# Reading a nanobody interface with a Chromobacterium protein

The target is a surface-adhesin protein E-like domain-containing protein from Chromobacterium, possibly just one domain of it. The binding site combines a helical stretch, bearing both hydrophobic and charged side chains, with aromatic residues on neighbouring strands.

Target sequence: MLRVIAFVLALFVSSAHASSWDFTYFNPDQGALFIDSDSIAETPEGTVKFWALCAPRFERGKPVEAYAYRQSLYEVHCKQRLLAMPLTVRFDVDGASSEQAFEEAQMEDIQPDTQEDFLWTYICKPQQRPEMAVAMRQGIQIFLLEQRRYVRELLAFQHGKGR

Starting binder, a nanobody of 124 residues: QVQLQESGGGLVQAGGSLRLSCTTSGFTSSNLPASWFRQAPGEEREFVGAITSNGGDTDYADSVKGRFTISRDNAKNTFYLQMNSLKTEDTAVYYCAKYDGRLFLFFGIGTLYWGQGTQVTVSS

Here is the predicted structure of the unmutated complex.
Amino acid sequence: MLRVIAFVLALFVSSAHASSWDFTYFNPDQGALFIDSDSIAETPEGTVKFWALCAPRFERGKPVEAYAYRQSLYEVHCKQRLLAMPLTVRFDVDGASSEQAFEEAQMEDIQPDTQEDFLWTYICKPQQRPEMAVAMRQGIQIFLLEQRRYVRELLAFQHGKGR
Amino acid sequence: QVQLQESGGGLVQAGGSLRLSCTTSGFTSSNLPASWFRQAPGEEREFVGAITSNGGDTDYADSVKGRFTISRDNAKNTFYLQMNSLKTEDTAVYYCAKYDGRLFLFFGIGTLYWGQGTQVTVSS
């Protein structure tokens, strides 16, 4: 029941040249979710733009996507609970990237207990952020290497299983 | 009490080779990912490469790809950096680093522990 691990929180000293990937949430079906806290910016229209990183975990019995992680640009309307994702960059198991932009990305309603809901909560409810959130500036590359290995092994298992 | 200790640094001529070792103790598991970083004077600490917990995958900074190789021996709690075709630009203090905490594999959460550093100097 108690899965809280006490980490020594390094209160981050911001750097002008580095992203600060804050861990926001883990869901067994959706994976680990990080927000680049240095990317958070309010727009003139009163929405908030930010970059997030998703390192997916795949539920047993569901298709494995062809990417190991993605970095996506989001825009959120805090009061109306709307979110859009106009740009995403997917990285495969070898670290090669592909970009997809959505010219007509529309703000959609945020459903409860979704990845979008956790992003909205982190951005729009800063007082509810976990005290245990930790910036991963120096460790993110190590984590992403493990994520690519995880997905590679899943893809190999699924292809071998089909024999 | 977590400890990491680098060894194998020194002076080497350009084009030469050097092998660094990092011996660890006090970690909750030997099977956690490990990495090498370096820092030249006046610069930020730079990622050199990493190896997965099981040793099956590695990744490297573009500047060292094809020249450097990371390996590990989990039975000895040791991981290595083989540096070949060394250049003067490789001159730096080299640090080994390793996460402690099982949550790293699931959430990317953990404390990154550092060795004391070992000097590598590449002469022209």

Numbering runs sequentially along each chain and follows no antibody scheme. Each step edits the reference, the best design so far, and is compared with it. All structures and binding changes here come from computation, not from measurement.

## CDR1, CDR2 and CDR3 along the helix

The first step puts aspartate in place of Asn54 in CDR2 and isoleucine in place of Gly101 in CDR3. Asn54 only grazes the target's Arg149 and Glu153, and Gly101 has no lasting partner. The variant is predicted to bind more tightly and becomes the reference. Asp54 rests on target Arg149, though near the like-charged Glu153. Ile101 reaches target Phe143 and Glu146, while binder Ile109 leaves target Phe23. Charge attraction, added hydrophobic packing or both may be responsible.

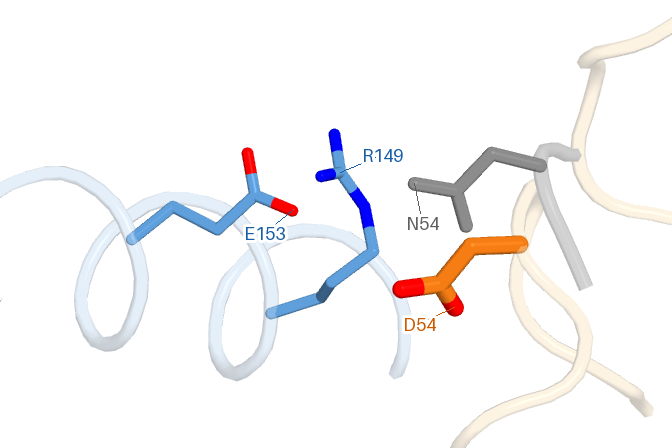
Aspartate in place of Asn54, with the old side chain gray, the new one orange, and target Arg149 and Glu153 blue. Each close-up shows one of several predicted models, with close polar atoms joined by dashes; some don't hold up in repeat predictions, and the text doesn't count them.

Next come asparagine in place of Ser35 in CDR1, which touches target Ile142, and aspartate in place of Thr52 in CDR2, which touches target Leu145 and Arg149. This design is predicted to bind far more weakly and is dropped. It cannot be placed reliably on the target, so no contacts explain the loss. Crowding Ile142 or burying a charge beside Leu145 could be costly.

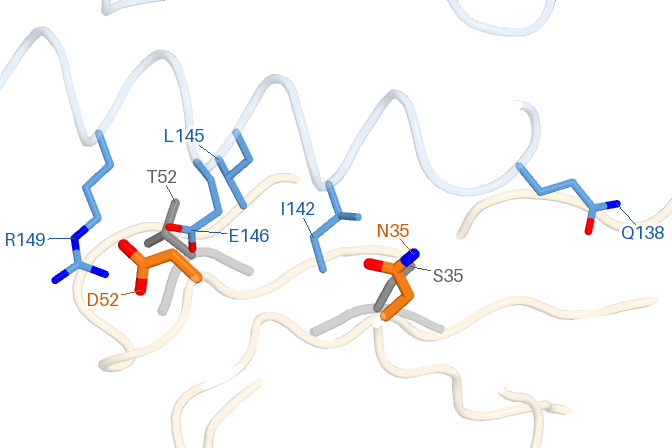
Aspartate in place of Thr52 and asparagine in place of Ser35, with target Ile142, Leu145 and Arg149.

Arginine in place of Phe104 changes a CDR3 residue that lies among target Phe23, Met132, Met136 and Phe143. Predicted binding is about the same, so phenylalanine stays. Arg104 keeps Phe143 and hydrogen-bonds to target Gln147. Binder Ile109 picks up target Phe23 and Met136, while binder Ile101 loses Phe143. The new bond and the neighbour's packing may offset the missing ring.

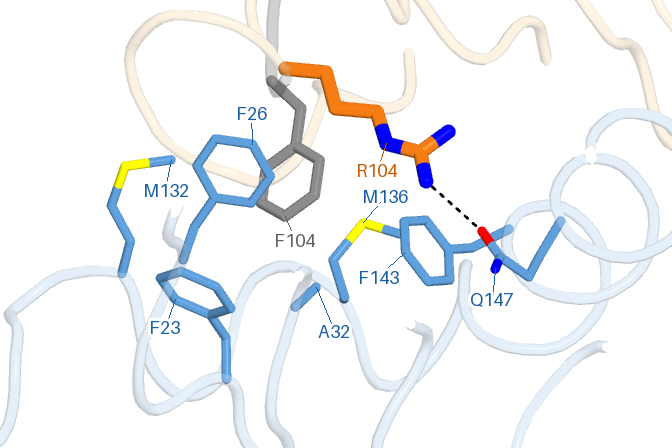
Arginine in place of Phe104, with target Phe23, Met136, Phe143 and Gln147.

## CDR3 around the target's Phe143

Tryptophan in place of Leu105 enlarges a side chain that leans on target Phe26. The result is predicted to bind more tightly, and the edit is carried forward. Trp105 retains Phe26 and adds target Arg57 and Phe143. A broad aromatic face probably spans this surface better than leucine, and such rings pair well with arginine.

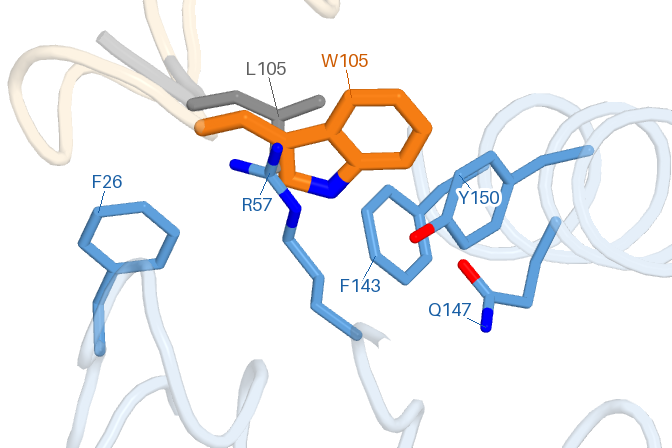
Tryptophan in place of Leu105, with target Phe26, Arg57 and Phe143.

At the start of CDR3, leucine goes in place of Tyr99, which contacts target Met136, Ile142 and Phe143. Tighter binding is predicted, making this the reference. Leu99 holds Ile142 and Phe143, and the binder's framework residue Phe37 now meets Ile142 too. A smaller, wholly nonpolar side chain may let the surfaces settle together.

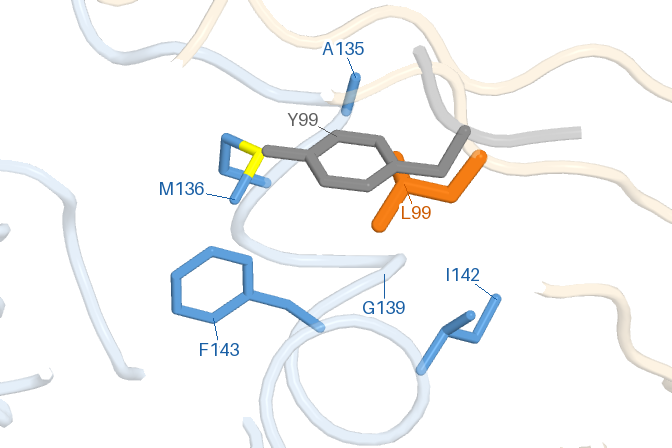
Leucine in place of Tyr99, with target Met136, Ile142 and Phe143.

The following step pairs glycine in place of Ser53 with threonine in place of Phe104. Ser53, in CDR2, hydrogen-bonds to target Glu146 and Arg149, and Phe104 now sits against target Phe23, Phe26, Ala32, Met136 and Phe143. The pair is predicted to bind far more weakly and is discarded. Gly53 scarcely reaches Glu146, Thr104 has no stable partner, and binder Trp105 loses Phe143. New contacts from binder Ile109 and Trp114 apparently cannot compensate. Lost hydrogen bonds and lost packing are both plausible causes.

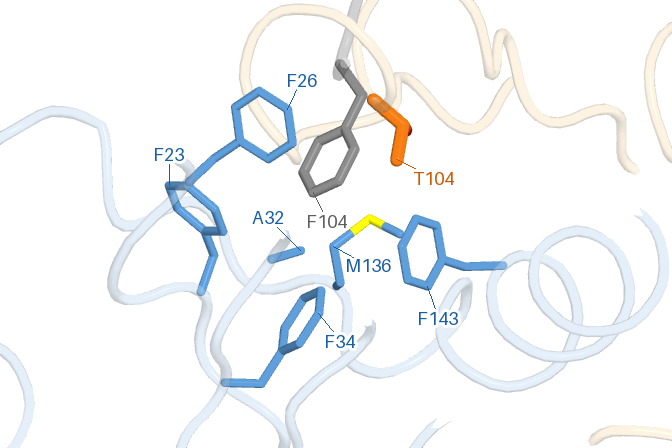
Threonine in place of Phe104, with target Phe23, Phe26, Met136 and Phe143.

Serine in place of Ile101 comes with tyrosine in place of Phe104. Ile101 touches target Phe143 and Glu146, and Phe104 occupies the same hydrophobic cluster as before. Much weaker binding is predicted, and the reference stands. Ser101 makes no lasting contact. Tyr104 keeps Met136 and Phe143 but trades its other partners for target Phe34. Removing the isoleucine's bulk may hurt, as may putting a hydroxyl in this cluster; the step cannot separate them.

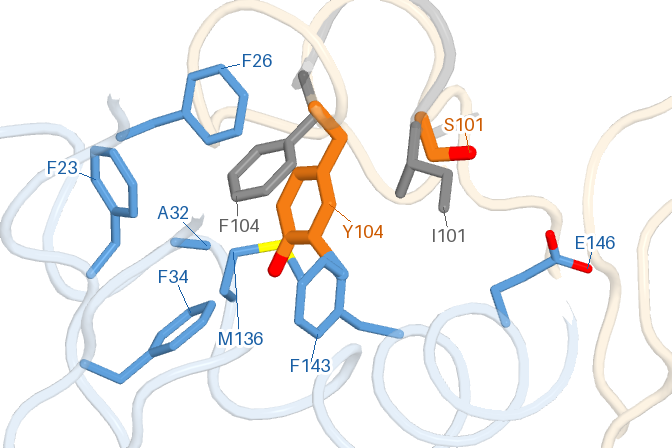
Tyrosine in place of Phe104 and serine in place of Ile101, with target Phe34, Met136, Phe143 and Glu146.

## CDR1 and CDR2 near the target's Ile142 and Leu145

Now asparagine goes in place of Pro33, which lies on target Ile142 and Glu146, and leucine in place of Asp59, which lies on target Leu145. The variant is predicted to bind more weakly and is set aside. Both positions keep their partners, but binder Ala50 loses Ile142, binder Ile101 loses Glu146, and binder Ser53 loses a hydrogen bond to Glu146. Either edit might shift the surrounding loops.

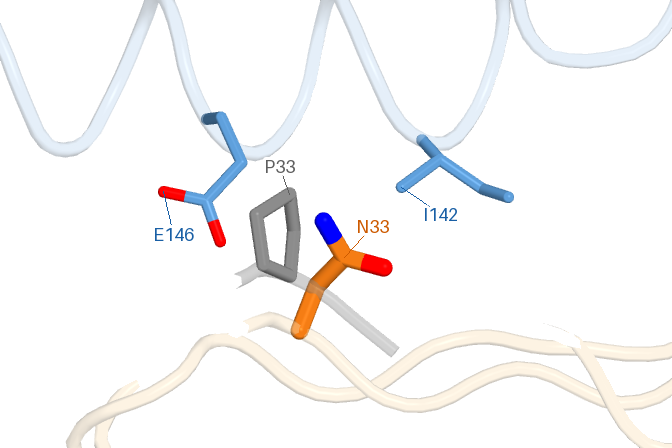
Asparagine in place of Pro33, with target Ile142 and Glu146.

Serine in place of Thr52 removes a methyl group from a residue touching target Leu145 and Arg149. Predicted binding hardly changes, and threonine is retained. Ser52 keeps Arg149, while both it and binder Asp59 lose Leu145. This suggests that packing on Leu145 contributes little here.

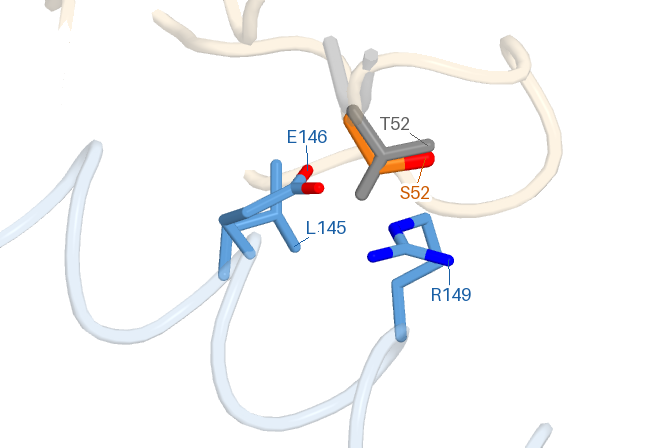
Serine in place of Thr52, with target Leu145, Glu146 and Arg149.

Glycine in place of Ala34 in CDR1 is combined with arginine in place of Phe106 in CDR3. The old residues merely brush target Ile142 and Phe26, respectively. The design is predicted to bind about as tightly as the reference, and neither edit is kept. The new residues make equally faint contact, which probably explains the tolerance.

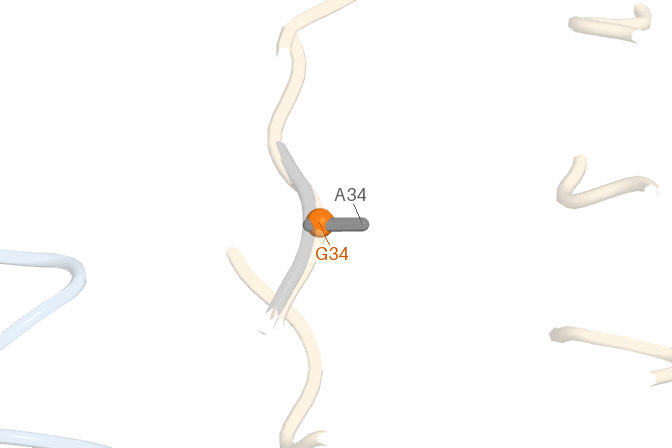
Glycine in place of Ala34, with no target residue near enough to draw.

## The later part of CDR3

Phenylalanine in place of Leu112 alters a residue resting on target Gln138. This variant is predicted to bind far more weakly, so leucine remains. Phe112 touches target Gln138, Gly139 and Ile142, while binder Asp54 loses target Arg149. The ring may wedge against the helix and displace the binder. More contacts at one position need not mean a better overall fit.

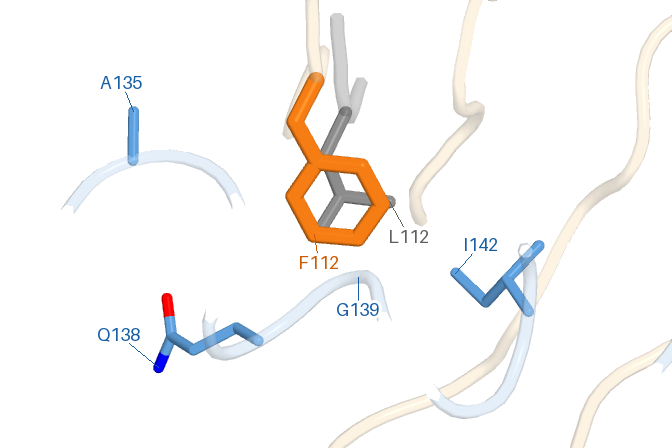
Phenylalanine in place of Leu112, with target Gln138, Gly139 and Ile142.

Isoleucine in place of Leu112 changes the same contact with target Gln138. The prediction is for essentially unchanged binding, and the reference stays. Ile112 rests on target Ala135 instead, suggesting that an aliphatic residue of this size fits with either partner.

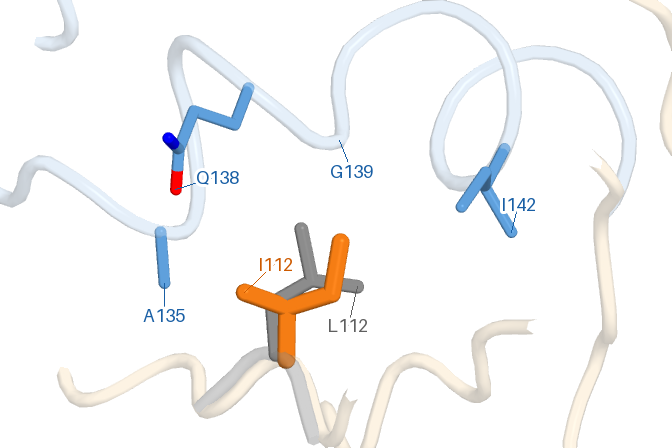
Isoleucine in place of Leu112, with target Ala135 and Gln138.

Tyrosine in place of Trp105 swaps the ring that meets target Phe26, Arg57 and Phe143. The two designs are predicted to bind about equally, and tryptophan is kept. Tyr105 loses Phe143 but holds Phe26 and Arg57. An aromatic ring reaching Arg57 may therefore be what distinguishes both from leucine.

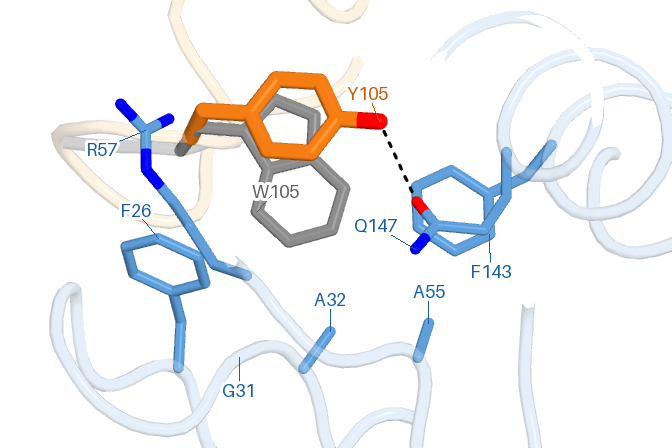
Tyrosine in place of Trp105, with target Phe26, Arg57 and Phe143.

Arginine in place of Phe106 returns, now with proline in place of Gly110. Phe106 only skims target Phe26, as Gly110 does target Ala135 and Met136. The combination is predicted to bind more tightly, and both edits enter the reference. Arg106 stays peripheral, whereas Pro110 nestles against target Phe23, Met132, Ala135 and Met136. Binder Phe37 moves from target Ile142 to Gln138, joined there by binder Trp114, and binder Ile101 loses target Glu146. Proline may fill a hydrophobic hollow and stiffen the loop, although neither edit is tested alone.

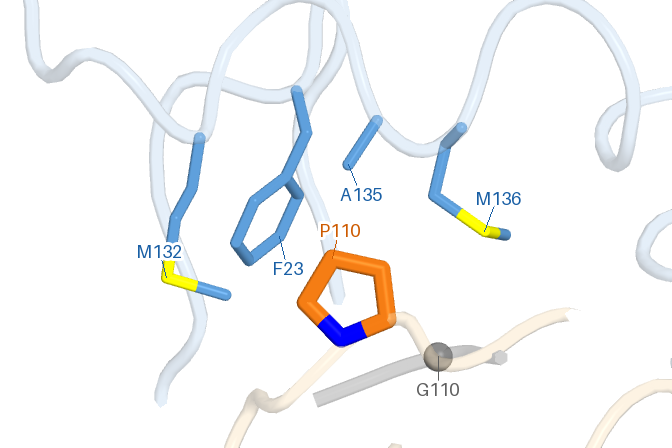
Proline in place of Gly110, with target Phe23, Met132, Ala135 and Met136.

Valine goes in place of Trp105, which now contacts target Arg57 and Phe143, and asparagine in place of Leu112, which contacts target Gln138. Predicted binding is far weaker, and the edits are dropped. Both new residues hardly reach the target. Binder Asp54 also loses target Arg149, and binder Pro110 loses target Phe23. Reduced packing at either edited position could loosen the interface.

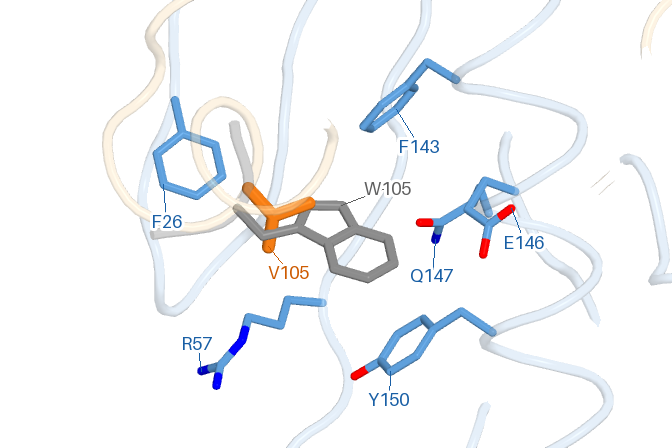
Valine in place of Trp105, with target Phe26, Arg57 and Phe143.

## The whole interface

The best design carries Asp54, Leu99, Ile101, Trp105, Arg106 and Pro110, and is predicted to bind far more tightly than the start.

Its sequence: QVQLQESGGGLVQAGGSLRLSCTTSGFTSSNLPASWFRQAPGEEREFVGAITSDGGDTDYADSVKGRFTISRDNAKNTFYLQMNSLKTEDTAVYYCAKLDIRLFWRFGIPTLYWGQGTQVTVSS

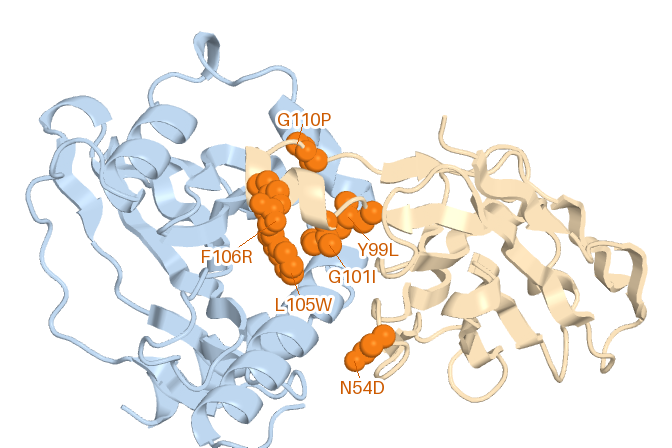
The final complex, with the target pale blue, the binder pale orange, and side chains that differ from the start as orange spheres.

The predictions favor a CDR3 that covers the target's hydrophobic surface around Phe23, Met136, Ile142 and Phe143. On the binder, that means leucine over tyrosine at 99, tryptophan or tyrosine at 105, and leucine or isoleucine at 112. Position 104 takes phenylalanine, with arginine comparable where tested. Ile101 and Pro110 add nonpolar packing, though each arrives with another edit.

Against the target's Glu146, Arg149 and Arg152, the favored designs present a polar CDR2: threonine or serine at 52, hydrogen-bonding Ser53, Asp54 beside Arg149, and Asp57 in a salt bridge with Arg152. In CDR1, compact Pro33 and Ser35 sit against target Ile142.

The clearest thing to avoid is a bulky ring at binder position 112. Less certainly, because the edits come in pairs, the predictions disfavor small or polar replacements that strip packing from 101, 104, 105 or 112, tyrosine at 104, glycine at 53, asparagine at 33 or 35, aspartate at 52 and leucine at 59.